A phenylalanine on a β-strand is the landmark of this site on the target, an Fe2OG dioxygenase domain-containing protein from Mesangiospermae. An 81-residue minibinder was varied against it, each trial being compared with the running best. All structures and binding changes described here came from computational prediction, and none was measured in the laboratory.

Target sequence: MVLYHHRFHKNLFLVQALVQDAQTHLKSDNEIPSMCPDVCLVNFYTSTGRLGLHQDRDESPDSLRRGLPVVSISIGDSAGFVYGYTRDEDQLREVVLESGDVLIFGGKSRLVFHGVKTVFQDSAPPQLLQESMLRPGRLSLNFRQF

Starting binder: MLFFERNEDDGVYQLEFFHPPDDDEMSDEELIEDMIDQLERFIARVEDDDDDDDDDEKEEELAALRQMLIALYLLKMMINN

Folding the sequences together gives this model.
């Protein structure tokens, strides 16, 4: 699993370029395969929004077996993100996902249990709110290959 | 093809875009532009739907859909930077 803070890429295949960049930093036993996205899930969280612990399993059996990555882009308010390889809450790790963050999980991490524990109200960068028409809340854009 | 739903009272709205697996390979910009076009048409249909008796629920759904649209436009700008 790879997290990029405030990452932008200037190229035509942003999602694929993010995966390729992650591949250059990973060891052979943590490889994440390339993907060509054909599914995007957009989540909008209100200030009280949360998403229970789950795995992303809706893609084809072949896609899951190959570990084709999920690329998740965060926009707006920050959120407490939990993840792990068990349902046991005592073994879960937590990170804060901020606006502009990119999270990638694939290969061995493809079926990681994860969720959004809490949205931190009014935590979006002020410049983002001033320069866009965004209202309070958190958005995630999640690219996958079926 | 586009699917929209409100999750069971967890304060999360979900919108899912599918492109058939056999379609031509699309660039990120083409993919995002197609998602924007689909969402704009969907919002227009929701605005014109006379079958919805709950105006407050309709307004909440439209507000969420418009936020998602703004997110797609922001992503489009980041790709073109």
């Amino acid at each position: 699993m790879v997290l990029y803070h405030h990452r932008f890429h200037k190229n035509l295949f942003l999602v694929q370029a993010l995966v390729q960049d992650a591949q250059t930093h990973l060891k052979s036993d943590n490889e994440i395969p390339s993907m060509c996205p054909d599914v995007c899930l957009v989540n909008f969280y209100t200030s009280t929004g949360r998403l229970g612990l789950h795995q992303d399993r809706d893609e084809s059996p072949d896609s899951l077996r190959r570990g084709l990555p999920v690329v998740s882009i965060s926009i707006g308010d920050s959120a407490g993100f939990v993840y792990g390889y068990t349902r046991d809450e005592d073994q879960l790790r937590e990170v804060v996902l901020e606006s502009g963050d990119v999270l990638i999980f694939g290969g061995k991490s493809r079926l990681v249990f994860h969720g959004v524990k809490t949205v931190f109200q009014d935590s979006a960068p002020p410049q983002l709110l001033q320069e866009s028409m965004l209202r309070p809340g958190r958005l995630s854009l999640n690219f996958r290959q079926f | 093809m586009l699917f929209f739903e409100r999750n069971e009272d967890d304060g999360v709205y979900q919108l899912e875009f599918f492109h058939p697996p056999d379609d031509d390979e699309m660039s990120d910009e083409e993919l995002i532009e197609d998602m924007i076009d689909q969402l704009e048409r969907f919002i227009a249909r929701v605005e014109d739907d006379d079958d919805d008796d709950d105006d407050d629920e309709k307004e909440e759904e439209l507000a969420a859909l418009r936020q998602m649209l703004i997110a797609l436009y922001l992503l489009k700008m980041m790709i073109n930077n």

In the starting model, the binder's second strand paired with the target strand running from Asp38 to Phe44. The binder's second helix covered a largely hydrophobic surface that included target Phe8, Phe44, Leu134, Leu139 and Phe143, while its first helix lay near target residues 13–15.

## Trial 1: Ile79→Met

For the Ile79→Met variant, the predicted binding affinity held steady. Binder Ile79, late in the second helix, had no consistent contact with the target, and the longer, more flexible methionine only grazed target Leu12 and Phe13. So light a touch probably buried little extra surface, and isoleucine was retained.

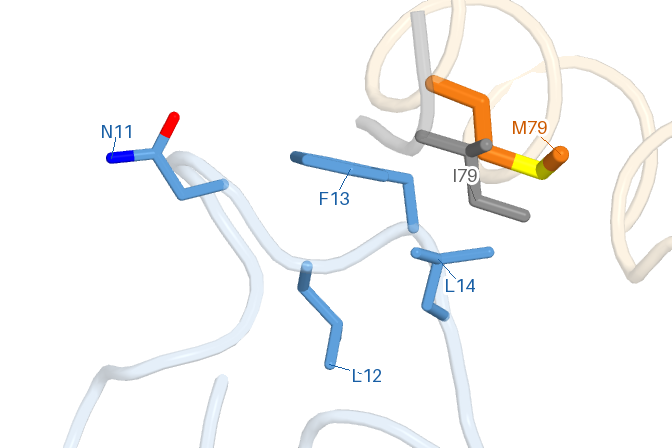
Ile79→Met near target Asn11, Leu12, Phe13 and Leu14, with the old side chain gray, the new one orange and target residues blue, as in all close-ups. The close-ups each come from a single predicted structure, whose polar contacts are dashed; the text follows the consensus of the predictions, so the two can differ.

## Trial 2: His19→Asn

In short, His19→Asn likely left binding unchanged. Binder His19, on the pairing strand, formed a main-chain hydrogen bond with target Asp38 and also rested against that residue. Asparagine kept the bond but lost the packing, which suggested that the backbone mattered more here than the ring. The mutation was not adopted.

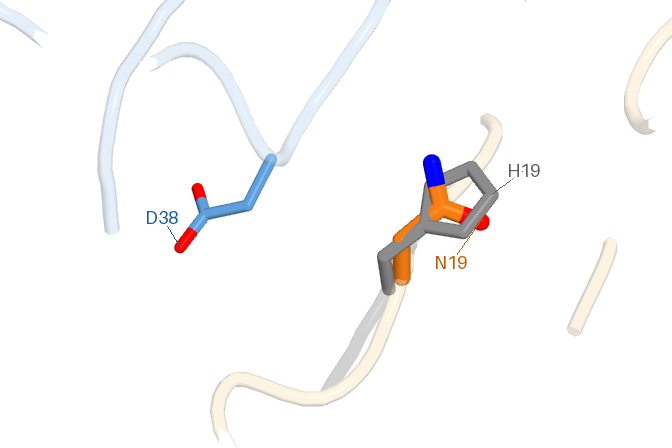
His19→Asn beside target Asp38.

## Trial 3: Asn81→Gln

With Asn81→Gln, the binder was predicted to rank alongside the running best. Neither amide side chain made a lasting target contact from this position at the binder's C-terminus. An extra methylene group apparently brought nothing useful within reach, and Asn81 stayed.

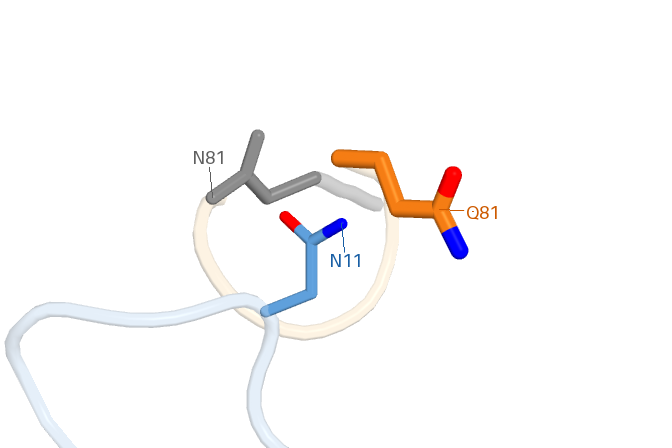
Asn81→Gln shown with target Asn11.

## Trial 4: Leu15→Pro

Modelled binding after Leu15→Pro moved sharply downward from the running best. Binder Leu15 sat in the middle of the pairing strand, hydrogen-bonded backbone to backbone with target Val42. The proline variant could not be placed on the target with confidence, so its contacts were unknown. Proline lacks an amide hydrogen and fits poorly within a β-sheet, so it plausibly disrupted the pairing or the binder's own fold. It was rejected.

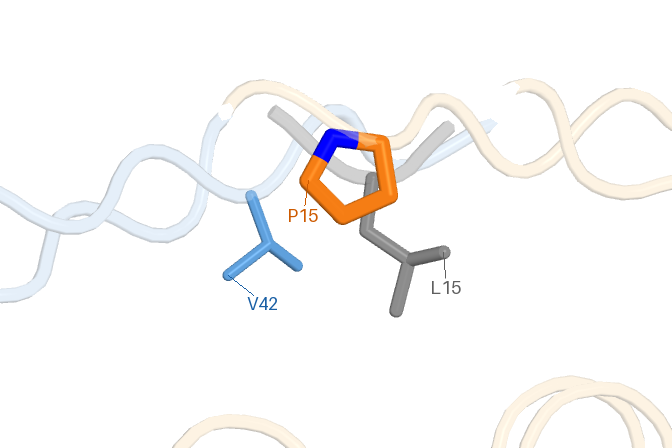
Leu15→Pro shown with target Val42.

## Trial 5: Gly11→Val

The computed affinity of the Gly11→Val variant stayed level. Binder Gly11, in the loop before the pairing strand, had hydrogen-bonded to target Thr46 through its backbone. Valine instead lay against target Gly49 and Arg50 and took over the main-chain bond to Arg50 from binder Asp10, which now touched target Leu51 and bonded to the backbone of Gly52. Elsewhere, binder Gln14 gained packing with target Asn43, and binder Met35 lost target Phe143. The loop seemed to have exchanged one workable arrangement for another, and glycine was kept.

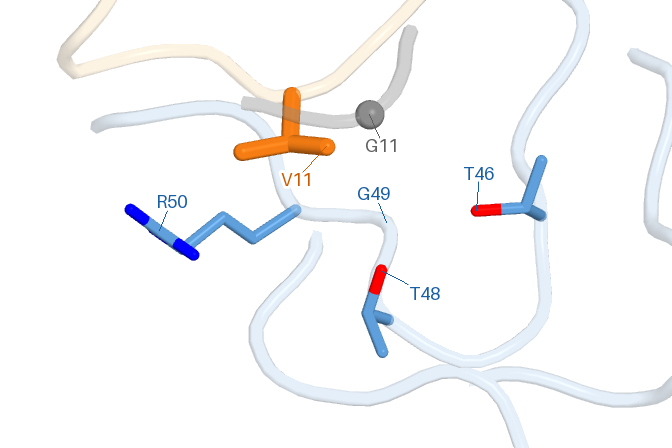
Gly11→Val with target Thr46, Thr48, Gly49 and Arg50.

## Trial 6: Glu25→Lys

The verdict on Glu25→Lys was no likely change in binding. Binder Glu25, in the loop before the first helix, leaned against target Cys36, and lysine did the same. Indifference to this charge reversal suggested that no important electrostatic interaction was involved. The running best was unaltered.

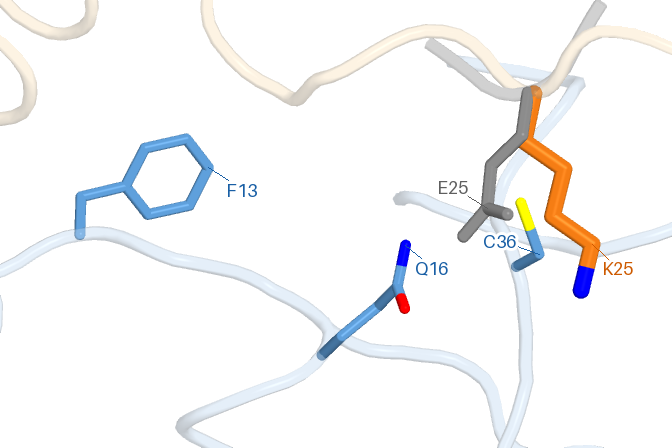
Glu25→Lys with target Phe13, Gln16 and Cys36.

## Trial 7: Tyr13→Gly

Tyr13→Gly placed the binder far below the running best in predicted binding. Binder Tyr13 had engaged target Phe44 through both main-chain hydrogen bonding and side-chain packing. Glycine preserved the bonding but had no side chain to pack, and binder Gly11 also lost one of its hydrogen bonds to target Thr46. Removing the aromatic ring probably uncovered part of Phe44, while glycine's flexibility may have loosened the strand; the trial could not separate these effects. Tyrosine was retained.

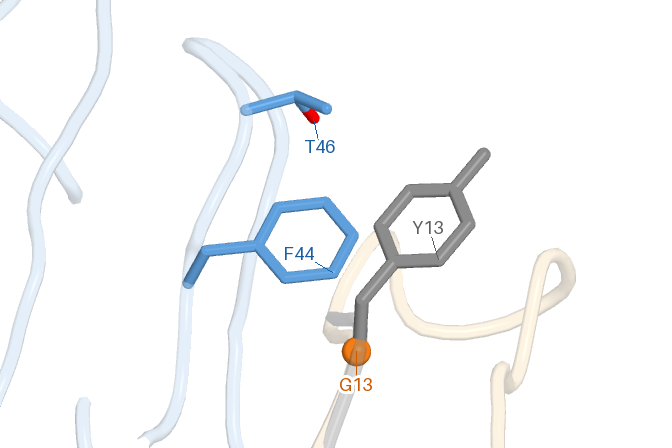
Tyr13→Gly with target Phe44 and Thr46.

## Trial 8: Glu25→Leu

According to the model, Glu25→Leu moved binding neither up nor down. The shorter, branched leucine gave up the contact that binder Glu25 made with target Cys36 and found no stable replacement. Because acidic, basic and hydrophobic residues all fared alike here, that contact appeared dispensable. Glu25 remained.

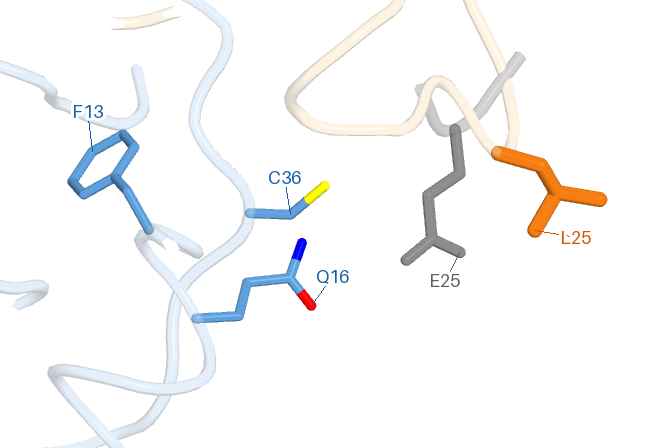
Glu25→Leu with target Phe13, Gln16 and Cys36.

## Trial 9: Asp10→Lys

For Asp10→Lys, the expected affinity was essentially unchanged. Replacing an acid with a base beside target Arg50 might seem costly, but binder Asp10 held that residue through a main-chain hydrogen bond, which lysine reproduced. Side-chain charge seemed to count for little at this loop position, and the mutation was set aside.

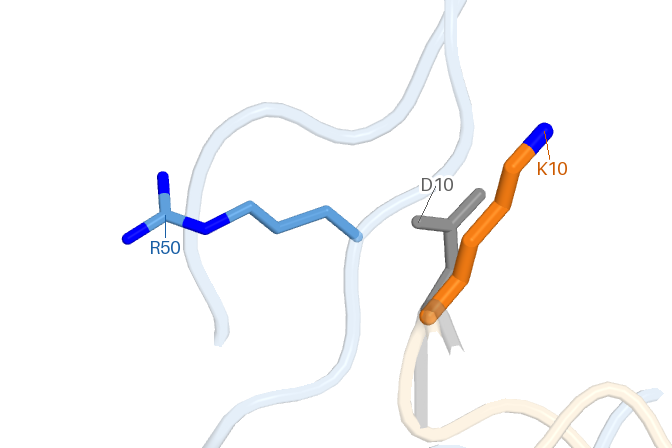
Asp10→Lys beside target Arg50.

## Trial 10: Phe18→Ile

In brief, Phe18→Ile probably made no difference to predicted binding. The ring of binder Phe18, on the pairing strand, lay against target Val39 and Phe146, whereas the smaller isoleucine merely brushed target Asp38. The contacts did not explain why this loss was tolerated when that of the Tyr13 ring was not, although isoleucine, unlike glycine, suits a β-strand. Phe18 was kept.

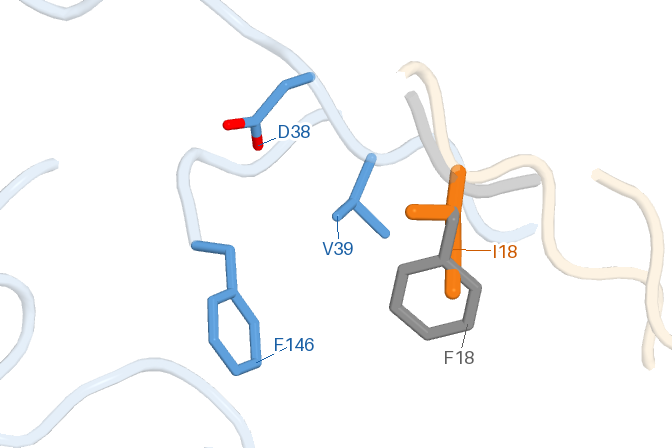
Phe18→Ile with target Asp38, Val39 and Phe146.

## Trial 11: Gly11→Asn

With Gly11→Asn, the modelled binder ranked level with the running best. At binder position 11, asparagine kept the main-chain pairing with target Thr46 and exchanged glycine's other bond to that threonine for one to target Thr48. As with valine, the loop found alternative contacts with no evident net gain, so glycine stayed.

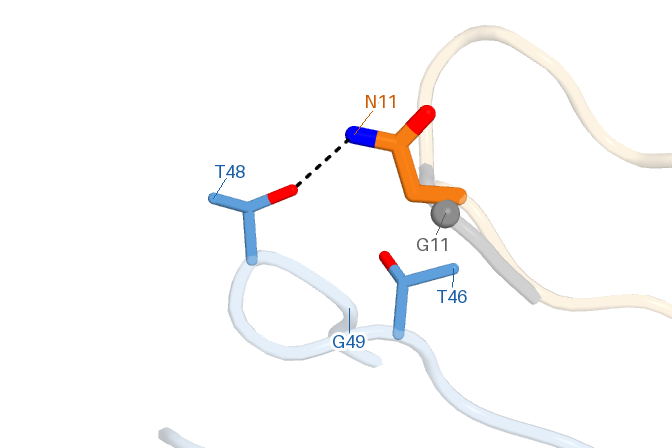
Gly11→Asn with target Thr46, Thr48 and Gly49.

## Trial 12: Asp28→Glu

Predicted binding after Asp28→Glu moved upward. Binder Asp28, on the first helix, had touched target Phe13 and Leu14 and hydrogen-bonded to the backbone of Val15. Glutamate lay against Leu14 and Val15 and bonded to the backbones of both Val15 and Gln16, while binder Leu75 gained contact with target Leu141. Val15 and Gln16 begin a target helix, where free amide groups and the helix dipole favor a carboxylate, and the longer side chain probably capped this end more fully. The variant became the running best.

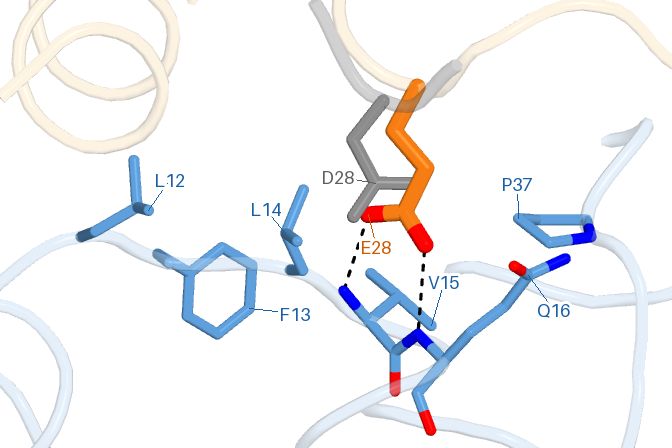
Asp28→Glu with target Leu12, Phe13, Leu14, Val15, Gln16 and Pro37.

## Trial 13: Met35→Trp

For the Met35→Trp variant, built on the Glu28 design, the computed affinity did not shift appreciably. Binder Met35, on the first helix, contacted target Cys40 and Phe143. The larger indole kept both and extended to target Asp38 and Val39. The contacts left it unclear why this wider coverage brought no benefit, and methionine was retained.

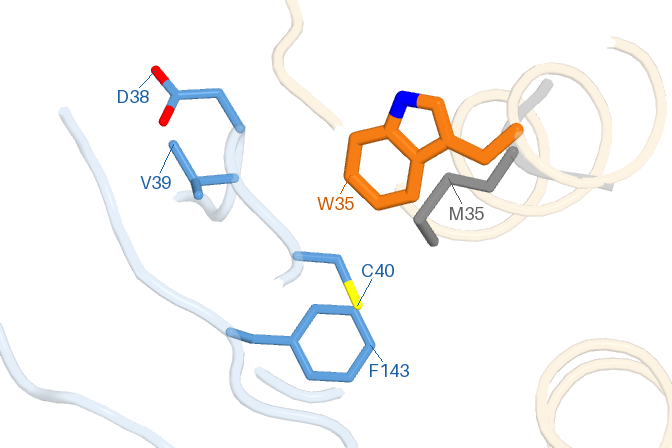
Met35→Trp with target Asp38, Val39, Cys40 and Phe143.

## Trial 14: Ile79→Met

Tested again, now with Glu28 present, Ile79→Met likely had no effect on binding. Binder Ile79 rested against target Phe13 in this background, whereas methionine only skimmed Leu12, Phe13 and Leu14. The two hydrophobic residues appeared interchangeable at this edge of the interface, and isoleucine again stayed.

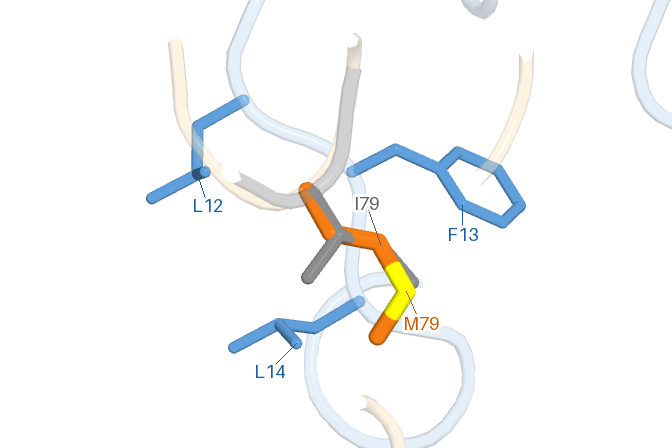
Ile79→Met with target Leu12, Phe13 and Leu14.

## Trial 15: Ala63→Phe

Ala63→Phe left the binder on a par with the running best in predicted affinity. Binder Ala63, on the second helix, had no persistent target contact, while phenylalanine reached target Phe44 and Arg135. An aromatic ring suits both partners, but binder Gln67 and its neighbors already covered this area, which may have left little to gain. The mutation was not carried forward.

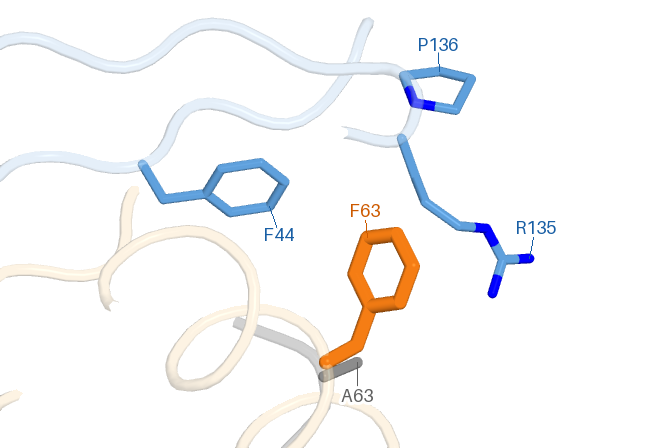
Ala63→Phe with target Phe44, Arg135 and Pro136.

## Trial 16: Leu75→Phe

In the model, binding after Leu75→Phe neither rose nor fell. Binder Leu75, on the second helix, sat among target Phe8, Phe13, Leu141 and Phe143. Phenylalanine exchanged Phe13 for target Leu12 and Ile73 and kept the others. Binder Ile79 also gained contact with Leu12, while binder Met35 lost Phe143. This hydrophobic pocket seemed to accommodate either side chain by redistributing its contacts, and leucine was kept.

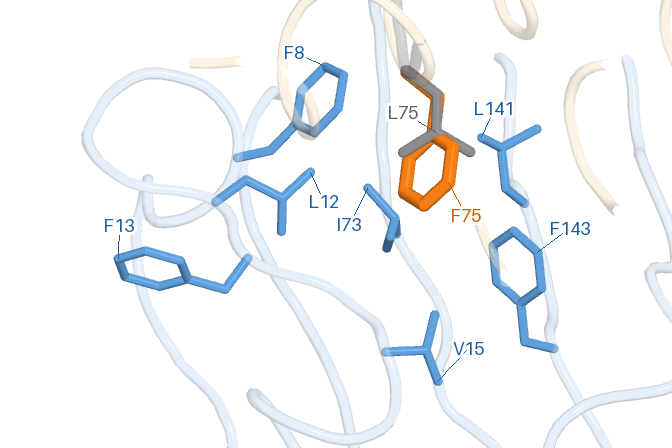
Leu75→Phe with target Phe8, Leu12, Phe13, Val15, Ile73, Leu141 and Phe143.

## Trial 17: Leu31→Lys

For the Leu31→Lys variant, the predicted binding affinity improved. In the running best, binder Leu31 on the first helix made only glancing contact with target Pro37. Lysine hydrogen-bonded to the backbone of that proline; in addition, binder Phe18 gained contact with target Asp38, and binder Met35 lost Phe143. The long side chain and its amino group probably satisfied a loop carbonyl that leucine could not. Lys31 joined Glu28 in the running best.

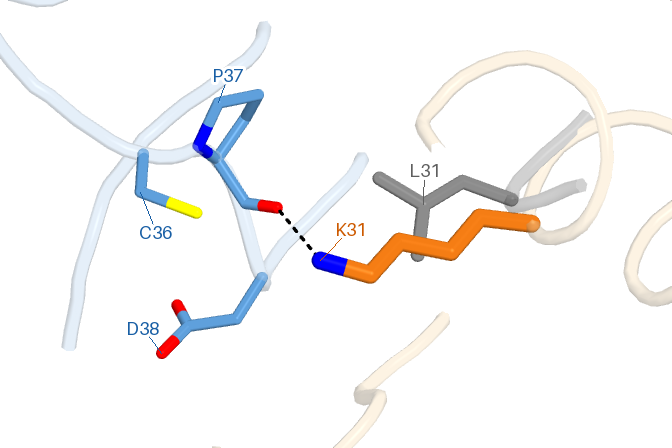
Leu31→Lys with target Cys36, Pro37 and Asp38.

## Trial 18: Val12→Leu

In sum, Val12→Leu likely left binding as it was. Binder Val12, on the pairing strand, lay against target Asn43 and Tyr45, and leucine reached the same residues, although binder Gln14 lost its packing with target Leu41. Either aliphatic side chain appeared sufficient here, and valine was retained.

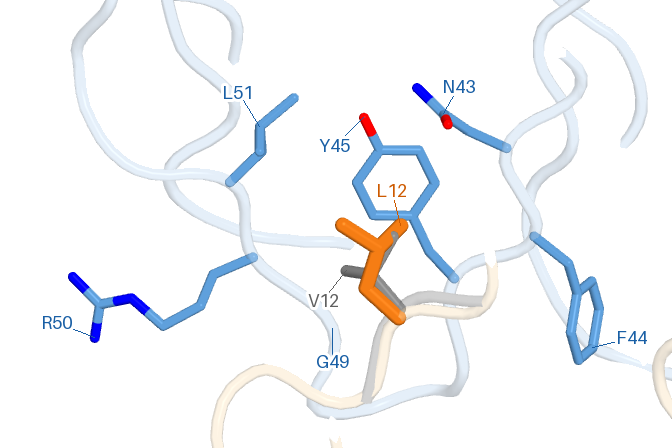
Val12→Leu with target Asn43, Phe44, Tyr45, Gly49, Arg50 and Leu51.

## The final design

The best design overall carried Asp28→Glu/Leu31→Lys, both on the first helix. It was predicted to bind better than the starting design, with a confidently modelled interface.

Final binder: MLFFERNEDDGVYQLEFFHPPDDDEMSEEEKIEDMIDQLERFIARVEDDDDDDDDDEKEEELAALRQMLIALYLLKMMINN

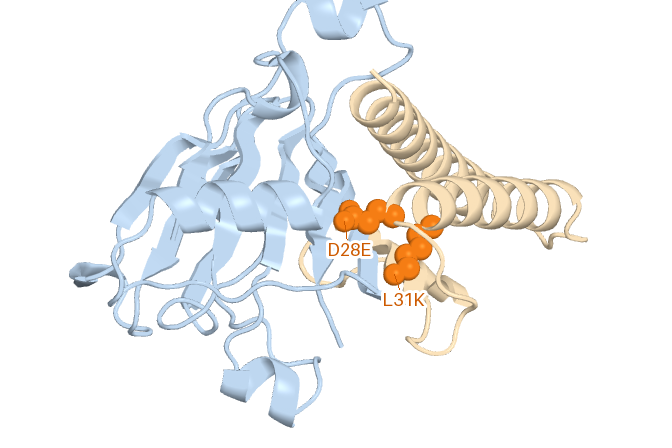
The whole final complex, with the target pale blue, the binder pale orange and the side chains that differ from the start as orange spheres.

## What the predictions favor

The predictions favored an unbroken binder strand whose positions 13, 15, 17 and 19 paired with target Phe44, Val42, Cys40 and Asp38, with a substantial side chain such as Tyr13 against Phe44. Proline at binder position 15 and glycine at 13 were the substitutions to avoid.

On the first helix, they favored long, charged side chains that reached the target backbone: glutamate at binder position 28 for target Val15 and Gln16, and lysine at 31 for target Pro37. On the second helix, binder Gln67 bonded to the backbone of target Arg135, while Met68, Ile70, Ala71, Leu74, Leu75 and Met78 covered the hydrophobic surface. Of these, only position 75 was varied, and it accepted leucine or phenylalanine.

Extra bulk at binder positions 35 and 63 brought no predicted gain, and positions 10, 11, 12, 18, 19, 25, 79 and 81 tolerated the replacements tried. In these models, hydrogen bonds to the target's available backbone groups were rewarded more than additional hydrophobic contact.